# Nanobody variants against acyl carrier protein

Target, acyl carrier protein: MSRHQEIFKLVEGLIKDHKGSEYEVTLDLDLRKDLEVDSVDLMEYIIYLEEAYQIDIPDKDIDAMATVGDMVDYVLKKTSK

Starting nanobody, numbered sequentially like the target: QVQLVESGGGLAQAGGSLRLSCAASGRTDGIALIAWFRQPPGKEREFVAAGTWRRPKTYYADSVKGRFTISRDNAKNTVYLQMNSLKPEDTAVYYCAAIEKITPEIFRNPDYWGQGTQVTVSS

Predicted starting complex, target first:
Amino acid sequence: MSRHQEIFKLVEGLIKDHKGSEYEVTLDLDLRKDLEVDSVDLMEYIIYLEEAYQIDIPDKDIDAMATVGDMVDYVLKKTSK
Amino acid sequence: QVQLVESGGGLAQAGGSLRLSCAASGRTDGIALIAWFRQPPGKEREFVAAGTWRRPKTYYADSVKGRFTISRDNAKNTVYLQMNSLKPEDTAVYYCAAIEKITPEIFRNPDYWGQGTQVTVSS
């Protein structure tokens, strides 16, 4: 599985744990409009990603993330060698 | 194995400030994150702020962002919550909590809780 696919699967798992296993997760899913989680739920996703990948995601970068795809791309970029 | 003791609560007027302390003791080397929660009268406990134990990263609920600041004194194993521009809706019992393992639902089941400290903000 590619690094992109691995990261997507992890993010998909986080969202399904909150929304239910039957919830459809795509790269185009809007984190705020479509997903409709509150800011604390999004914060939980961010904290988990930071610890899982040992990265720091500043608030400015979080604010710039619109979609699941943006989140996956960000993590991929921050963990690239 | 971790004991948490909150202090610094009390009565404040709207627009005032209070500083809460959370002293951690015991086997603190396993703590990943310290968080503050509050329970307003007749409401469920809600997240307020968190700071990572080893990194200088902080997180805030939208309702307190810009007004509350979390900080840490490493030498004393103590985490502080500086509460400025207090509002009557900040009235609550404030709890300190410690989280050893980061999971997707980290704010639902912290590993250790303090006993709480009452903050009352009069109008």

All structures and effects on binding described here are computed, not measured in experiments.

## CDR2 and the CDR3 tip

The first variant combines K57Y, T103I and P104S. Binder K57 forms salt bridges with target E50 and D56, T103 grazes target Y48, and P104 rests on target L14 and Y48. It is predicted to bind much worse than the starting design, which remains the current lead. No reliable pose emerges, though losing a positive charge beside acidic residues is a plausible cost.

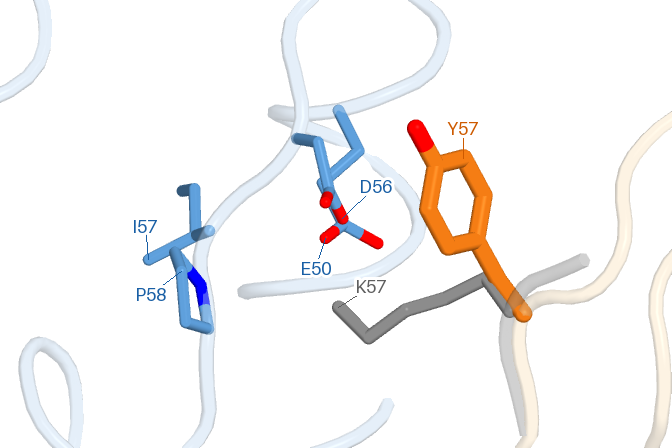
K57Y overlaid on the earlier pose near target E50 and D56, with the old side chain gray, the new one orange and target residues blue. In every panel, a dashed line is a polar contact in that particular model; the text follows the consensus of the predictions, so the two can differ.

P104V and I106D replace the binder's contacts with target L14 and Y48 and with target I47, respectively. Predicted binding is far worse, and the placement is uncertain. Aspartate may be poorly suited to a spot against hydrophobic I47 on an acidic target.

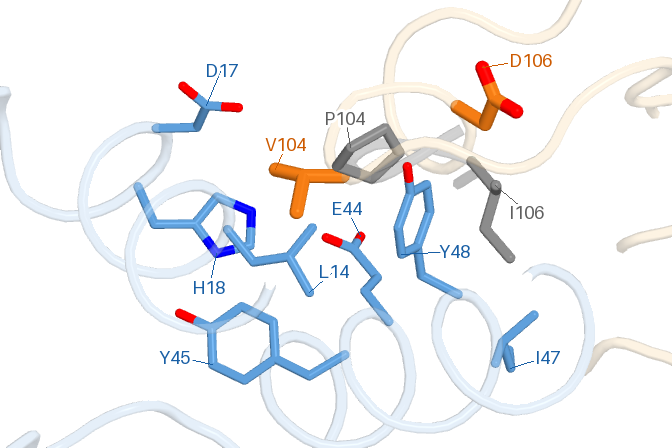
P104V and I106D with target L14, E44, I47 and Y48.

The next variant carries Y59L, T103R and P104Y. Binder Y59 lies on target M43 and I47 and hydrogen-bonds to E50, while the other two residues sit by target Y48. It is predicted to bind worse. Leucine cannot make the hydrogen bond, but without a dependable pose the cause stays open.

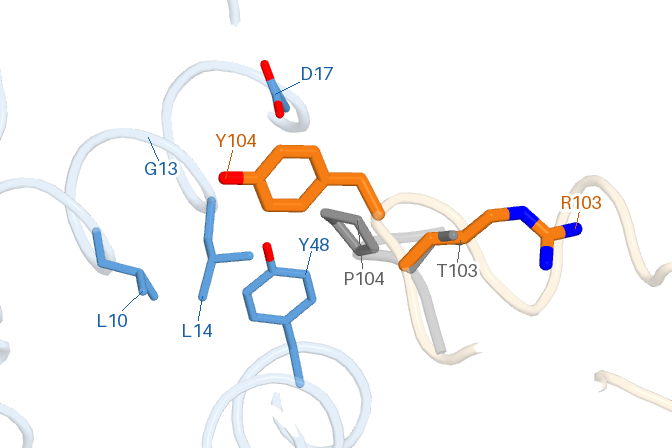
P104Y and T103R near target L14, D17 and Y48.

L33I, in CDR1, is paired with Y59M; both original residues touch target I47. Binding is again predicted to be worse. Binder I33 and M59 keep their hydrophobic contacts, but the hydrogen bond to target E50 disappears, as does binder K57's salt bridge to target D56. Greasy contact alone seems insufficient at position 59.

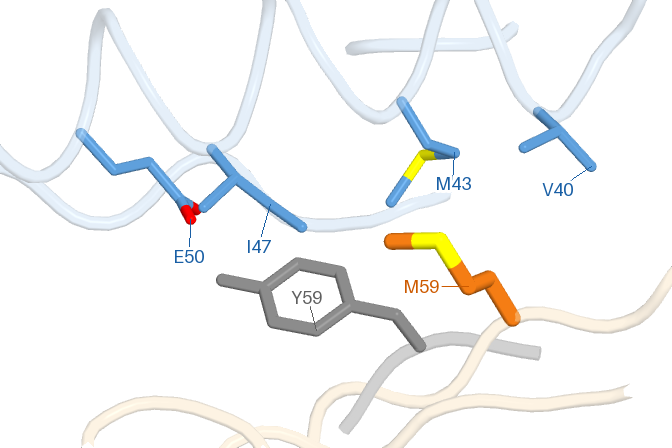
Y59M with target M43, I47 and E50.

L33F, R55P and K57N alter the binder's contact with target I47 and its salt bridges to target E51, E50 and D56. This variant is predicted to bind worse and cannot be placed with confidence. Removing positive charges that face the acidic patch probably contributes.

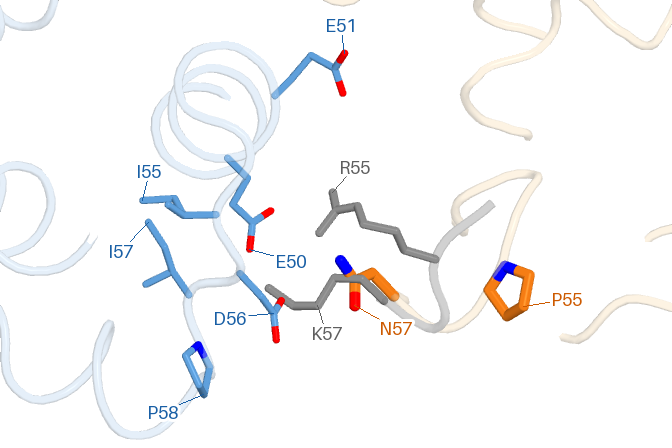
K57N and R55P near target E50, E51 and D56.

T52R, K57R and P104N come next. Binder T52 has no stable contact, K57 pairs with target E50 and D56, and P104 covers target L14 and Y48. The variant is predicted to bind better and becomes the current lead.

Binder R52 forms salt bridges with target E50 and E51 and hydrogen-bonds to the I47 backbone. Binder R57 pairs with target E50 and D59, lies against D56 and bonds to the target's I57 backbone, while binder R55 now pairs with D56. Binder N104 keeps target L14 and adds a hydrogen bond to D17. Arginine's long reach and multiple hydrogen-bond donors likely suit the clustered carboxylates, although no mutation is isolated.

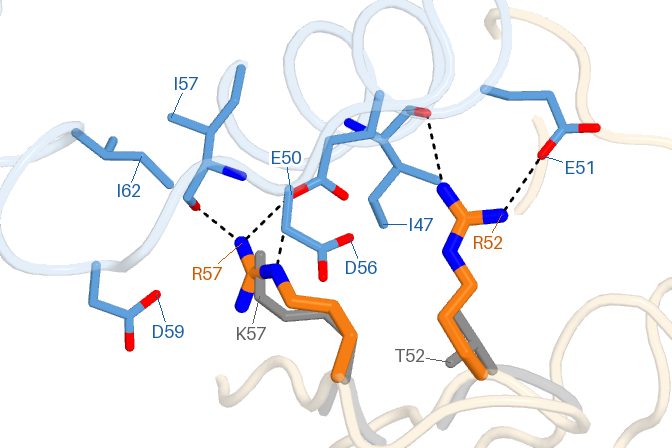
K57R and T52R with target I47, E50, E51, D56 and D59.

## The face around target M43, I47 and E50

L33P, R57V and F107Y change a marginal contact with target I47, the binder's R57 network, and a phenylalanine lying across target V40, M43, E44 and I47. The prediction is for much worse binding, with no trustworthy pose. Valine cannot replace arginine's polar bonds, and the other mutations may add to the loss.

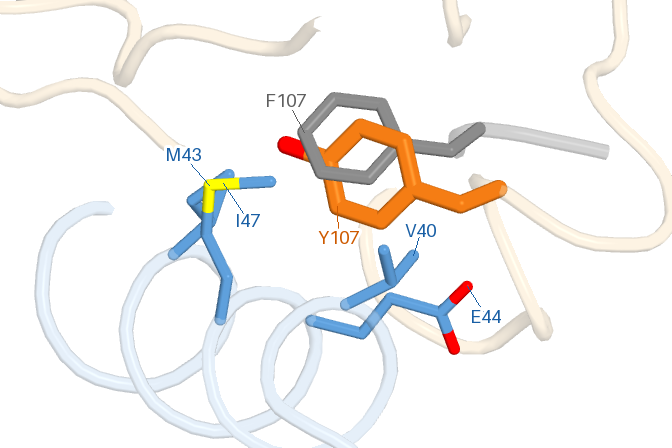
F107Y with target V40, M43, E44 and I47.

R55I and Y59P replace the binder residues that bond to target D56 and E50. The pair is predicted to bind far worse. Its pose is unresolved, but neither new side chain can make those bonds, and proline may distort the strand.

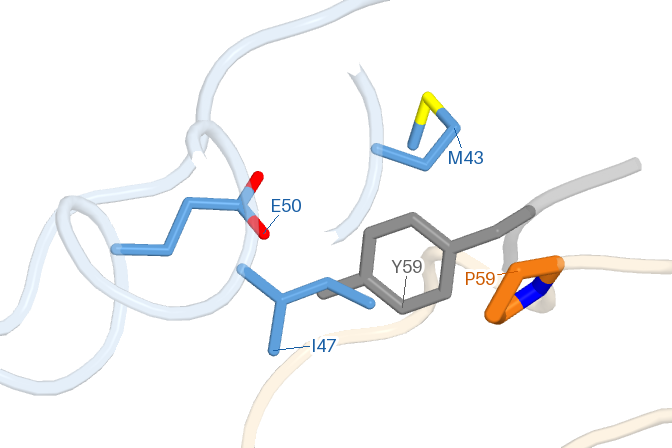
Y59P with target M43, I47 and E50.

In the variant with R57P, Y59G and R108L, the first two original residues engage target E50, while binder R108 brushes target H18, D41 and E44. Predicted binding is much worse, again without a settled pose. Proline and glycine plausibly strip CDR2 of both charge and contact surface.

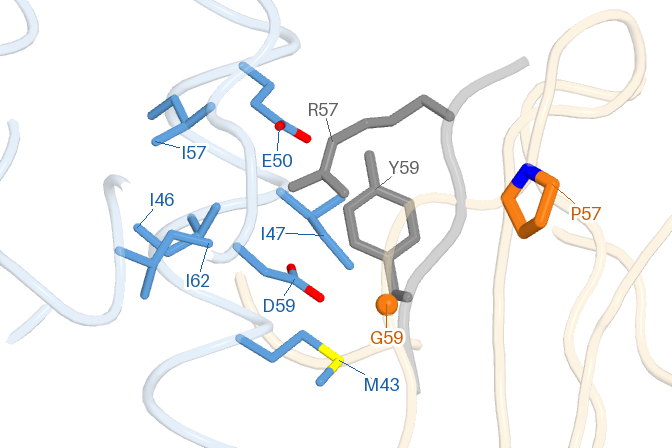
R57P and Y59G overlaid on the earlier pose near target M43, I47, E50 and D59.

Y59H and F107L change the binder's two aromatic rings over target M43 and I47. The variant is predicted to bind far worse. Yet binder H59 still bonds to target E50, and L107 retains phenylalanine's partners. Binder D62 loses its hydrogen bond to target S39, but new salt bridges appear elsewhere, so the contacts do not explain so large a drop.

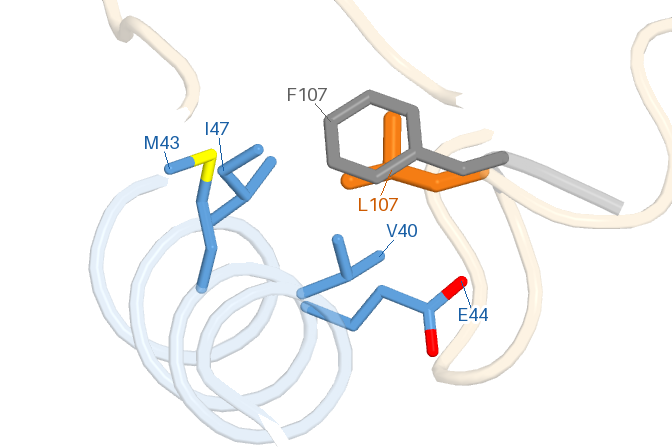
F107L with target V40, M43, E44 and I47.

## CDR3 and the neighboring loops

R55P, N104R and I106Q affect binder residues touching, in turn, target D56, target L14 and D17, and target I47. Binding is predicted to be much worse. Binder R104 gains a salt bridge with target D17, but P55 has no lasting contact, and Q106 leaves target I47, bonding to E44 through its backbone. These losses may outweigh the gain, and binder E105 also ends up close to like-charged D17.

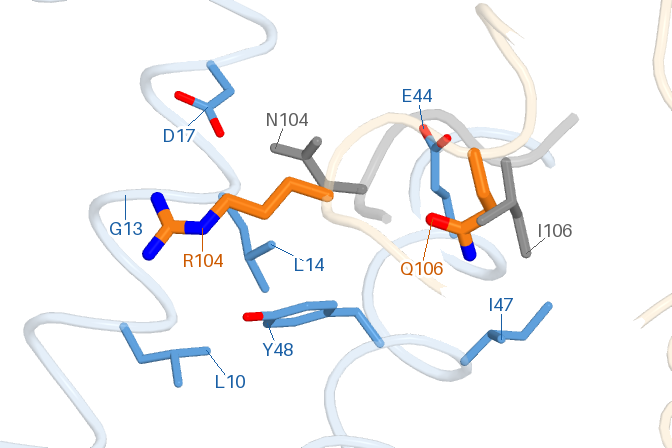
N104R and I106Q with target L14, D17, E44, I47 and Y48.

A32N and I106V change a CDR1 alanine with no consistent contact and the isoleucine against target I47. This variant is predicted to bind better and takes over as the current lead. Binder N32 hydrogen-bonds to target E51. Binder V106 keeps target I47, touches E44 and bonds to it through its backbone. The gain may reflect added polar bonds with the hydrophobic contact preserved.

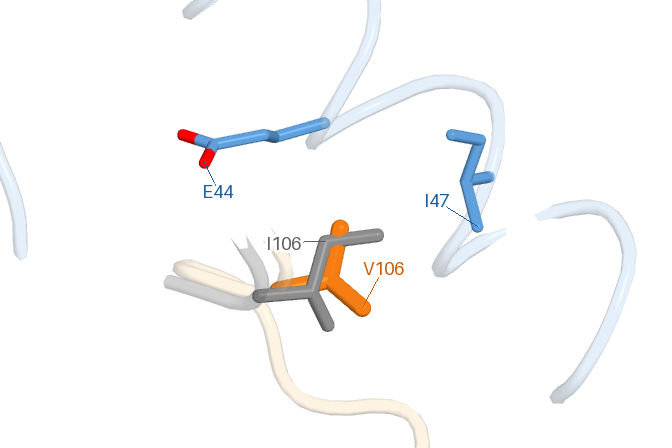
I106V with target E44 and I47.

## CDR2 at the acidic patch

R52L, Y59W and T103V replace the binder arginine bridging target E50 and E51, the tyrosine bonded to E50, and the threonine skimming target Y48. Predicted binding is worse. Binder L52 loses steady contact, W59 covers target M43 and I47 without bonding to E50, and V103 stays peripheral. Binder N32 also releases target E51, suggesting that the polar network matters more than added hydrophobic surface.

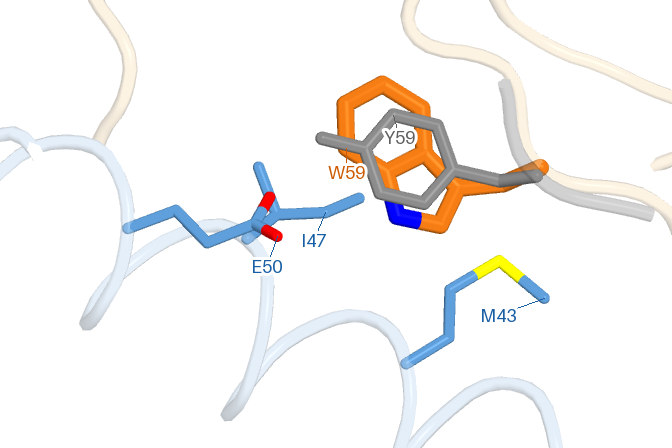
Y59W with target M43, I47 and E50.

R57Y and Y59K rearrange the charge and the ring between two binder positions that both engage target E50. The variant is predicted to bind far worse. Binder K59 takes over the bonds to target E50 and the I57 backbone but leaves I47. Binder Y57 hydrogen-bonds to E50 without engaging target D56 or D59. The placement of each group appears to matter, since the net charge is unchanged.

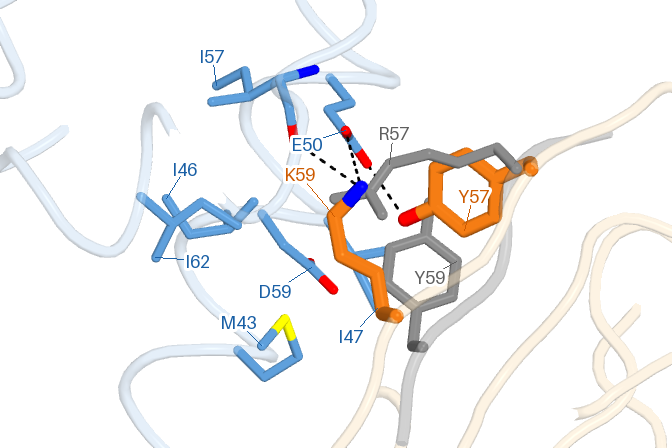
Y59K and R57Y with target M43, I47, E50, I57 and D59.

## Target D17 and H18, and the CDR2 edge

R54S, I99T and E105R alter two binder residues without stable contacts and a glutamate that grazes target E44. The variant is predicted to bind better, and all three mutations pass into the current lead.

Binder R105 forms a salt bridge with target D17, bonds to its backbone, and both touches and hydrogen-bonds to H18. Binder N104 adds bonds to target H18 and the L14 backbone, although R52 gives up target E50. Since S54 and T99 remain without steady contacts, the charge reversal is the likeliest contributor, but it is not tested alone.

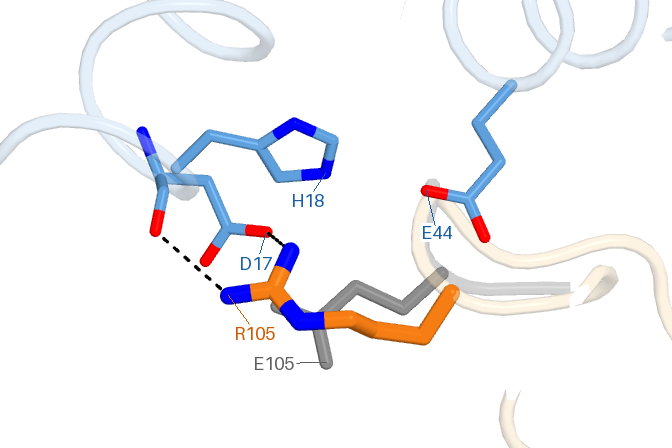
E105R with target D17, H18 and E44.

R57F, I102K and T103I change the binder arginine at target E50 and D56, an isoleucine against target I47 and E51, and the threonine near target Y48. Much worse binding is predicted, and no pose is convincing. Phenylalanine lacks the charge for the acidic patch, and lysine may fit poorly against I47.

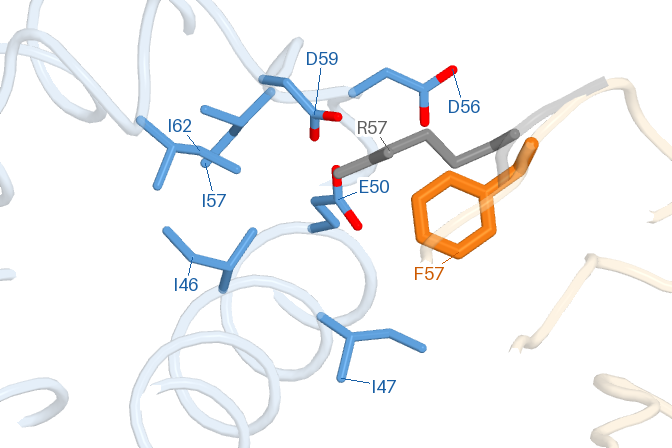
R57F overlaid on the earlier pose near target E50, D56, I57 and D59.

R57F appears again with R105N and R108M. The original arginines pair with target E50, with target D17, and with target D38, D41 and E44, respectively. This variant is predicted to bind far worse. Its placement is uncertain, but removing positive charge across the interface is a likely cause.

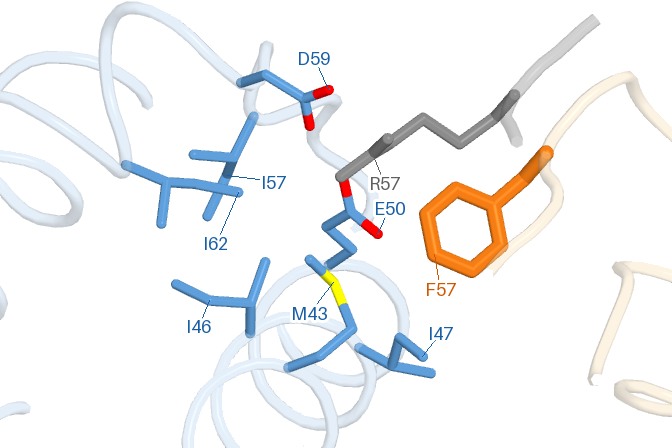
R57F near target I47, E50, I57 and D59.

N104P and R105S replace the binder residues bonded to target D17 and H18. The pair is predicted to bind worse. Binder P104 returns to target L14 and Y48, S105 only skims target E44, and V106 loses its backbone bond to E44. The result supports a role for the polar contacts at this end of CDR3.

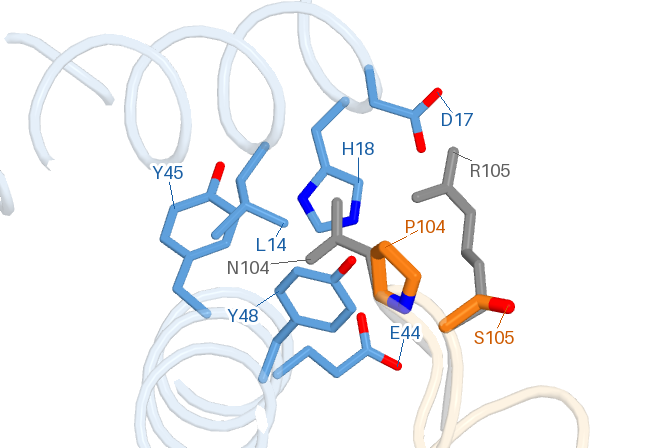
N104P and R105S with target L14, D17, H18, E44 and Y48.

N32V, R55N and T103S alter the binder's hydrogen bond to target E51, its salt bridge to target D56 and its slight contact with target Y48. Predicted binding is much worse. Neither V32 nor N55 holds a contact, S103 remains marginal, and binder N104 loosens from target H18. The lost bonds to the acidic patch probably account for part of the decline.

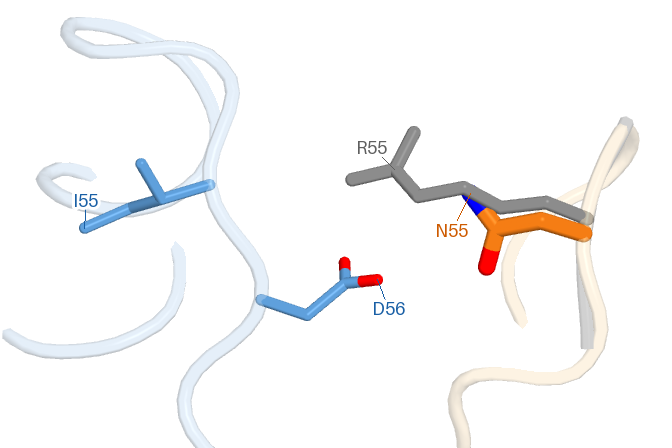
R55N with target I55 and D56.

## The complete interface

The best design carries A32N, T52R, R54S, K57R, I99T, P104N, E105R and I106V. It has a confidently modelled interface and is predicted to bind far better than the starting nanobody.

Final sequence: QVQLVESGGGLAQAGGSLRLSCAASGRTDGINLIAWFRQPPGKEREFVAAGRWSRPRTYYADSVKGRFTISRDNAKNTVYLQMNSLKPEDTAVYYCAATEKITNRVFRNPDYWGQGTQVTVSS

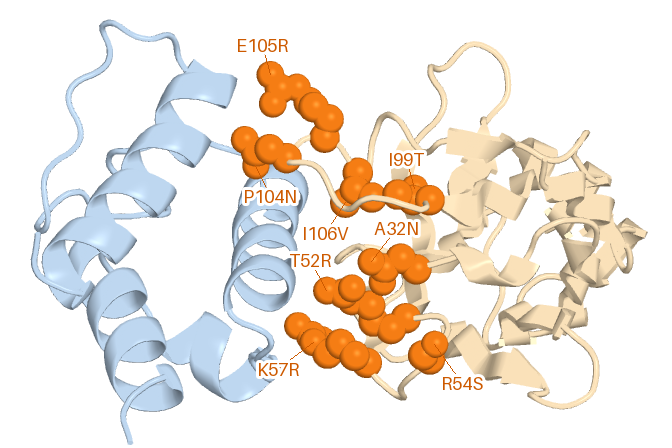
The final complex, with the target pale blue, the binder pale orange and side chains that differ from the start shown as orange spheres.

The predictions favor a hydrophobic center ringed by positive charges and hydrogen-bond donors. Binder L33, F47, Y59, I102, V106 and F107 cover the patch formed by target V40, M43 and I47. Tyrosine suits position 59, apparently by combining that coverage with a bond to target E50; every variant replacing it fares worse.

Around this center, the models favor binder arginines at 52, 55 and 57 for target E51, D56 and E50, at 105 for target D17, and at 108 for target D38, D41 and E44. Asparagines at binder positions 32 and 104 supply hydrogen bonds to target E51 and to D17 and H18, and binder D62 bonds to target S39.

The predictions argue against neutralizing these arginines, placing prolines in the contacting part of CDR2, replacing F107, or putting a polar side chain at 106. Because every variant combines mutations, these preferences are firmer as a pattern than at any single position.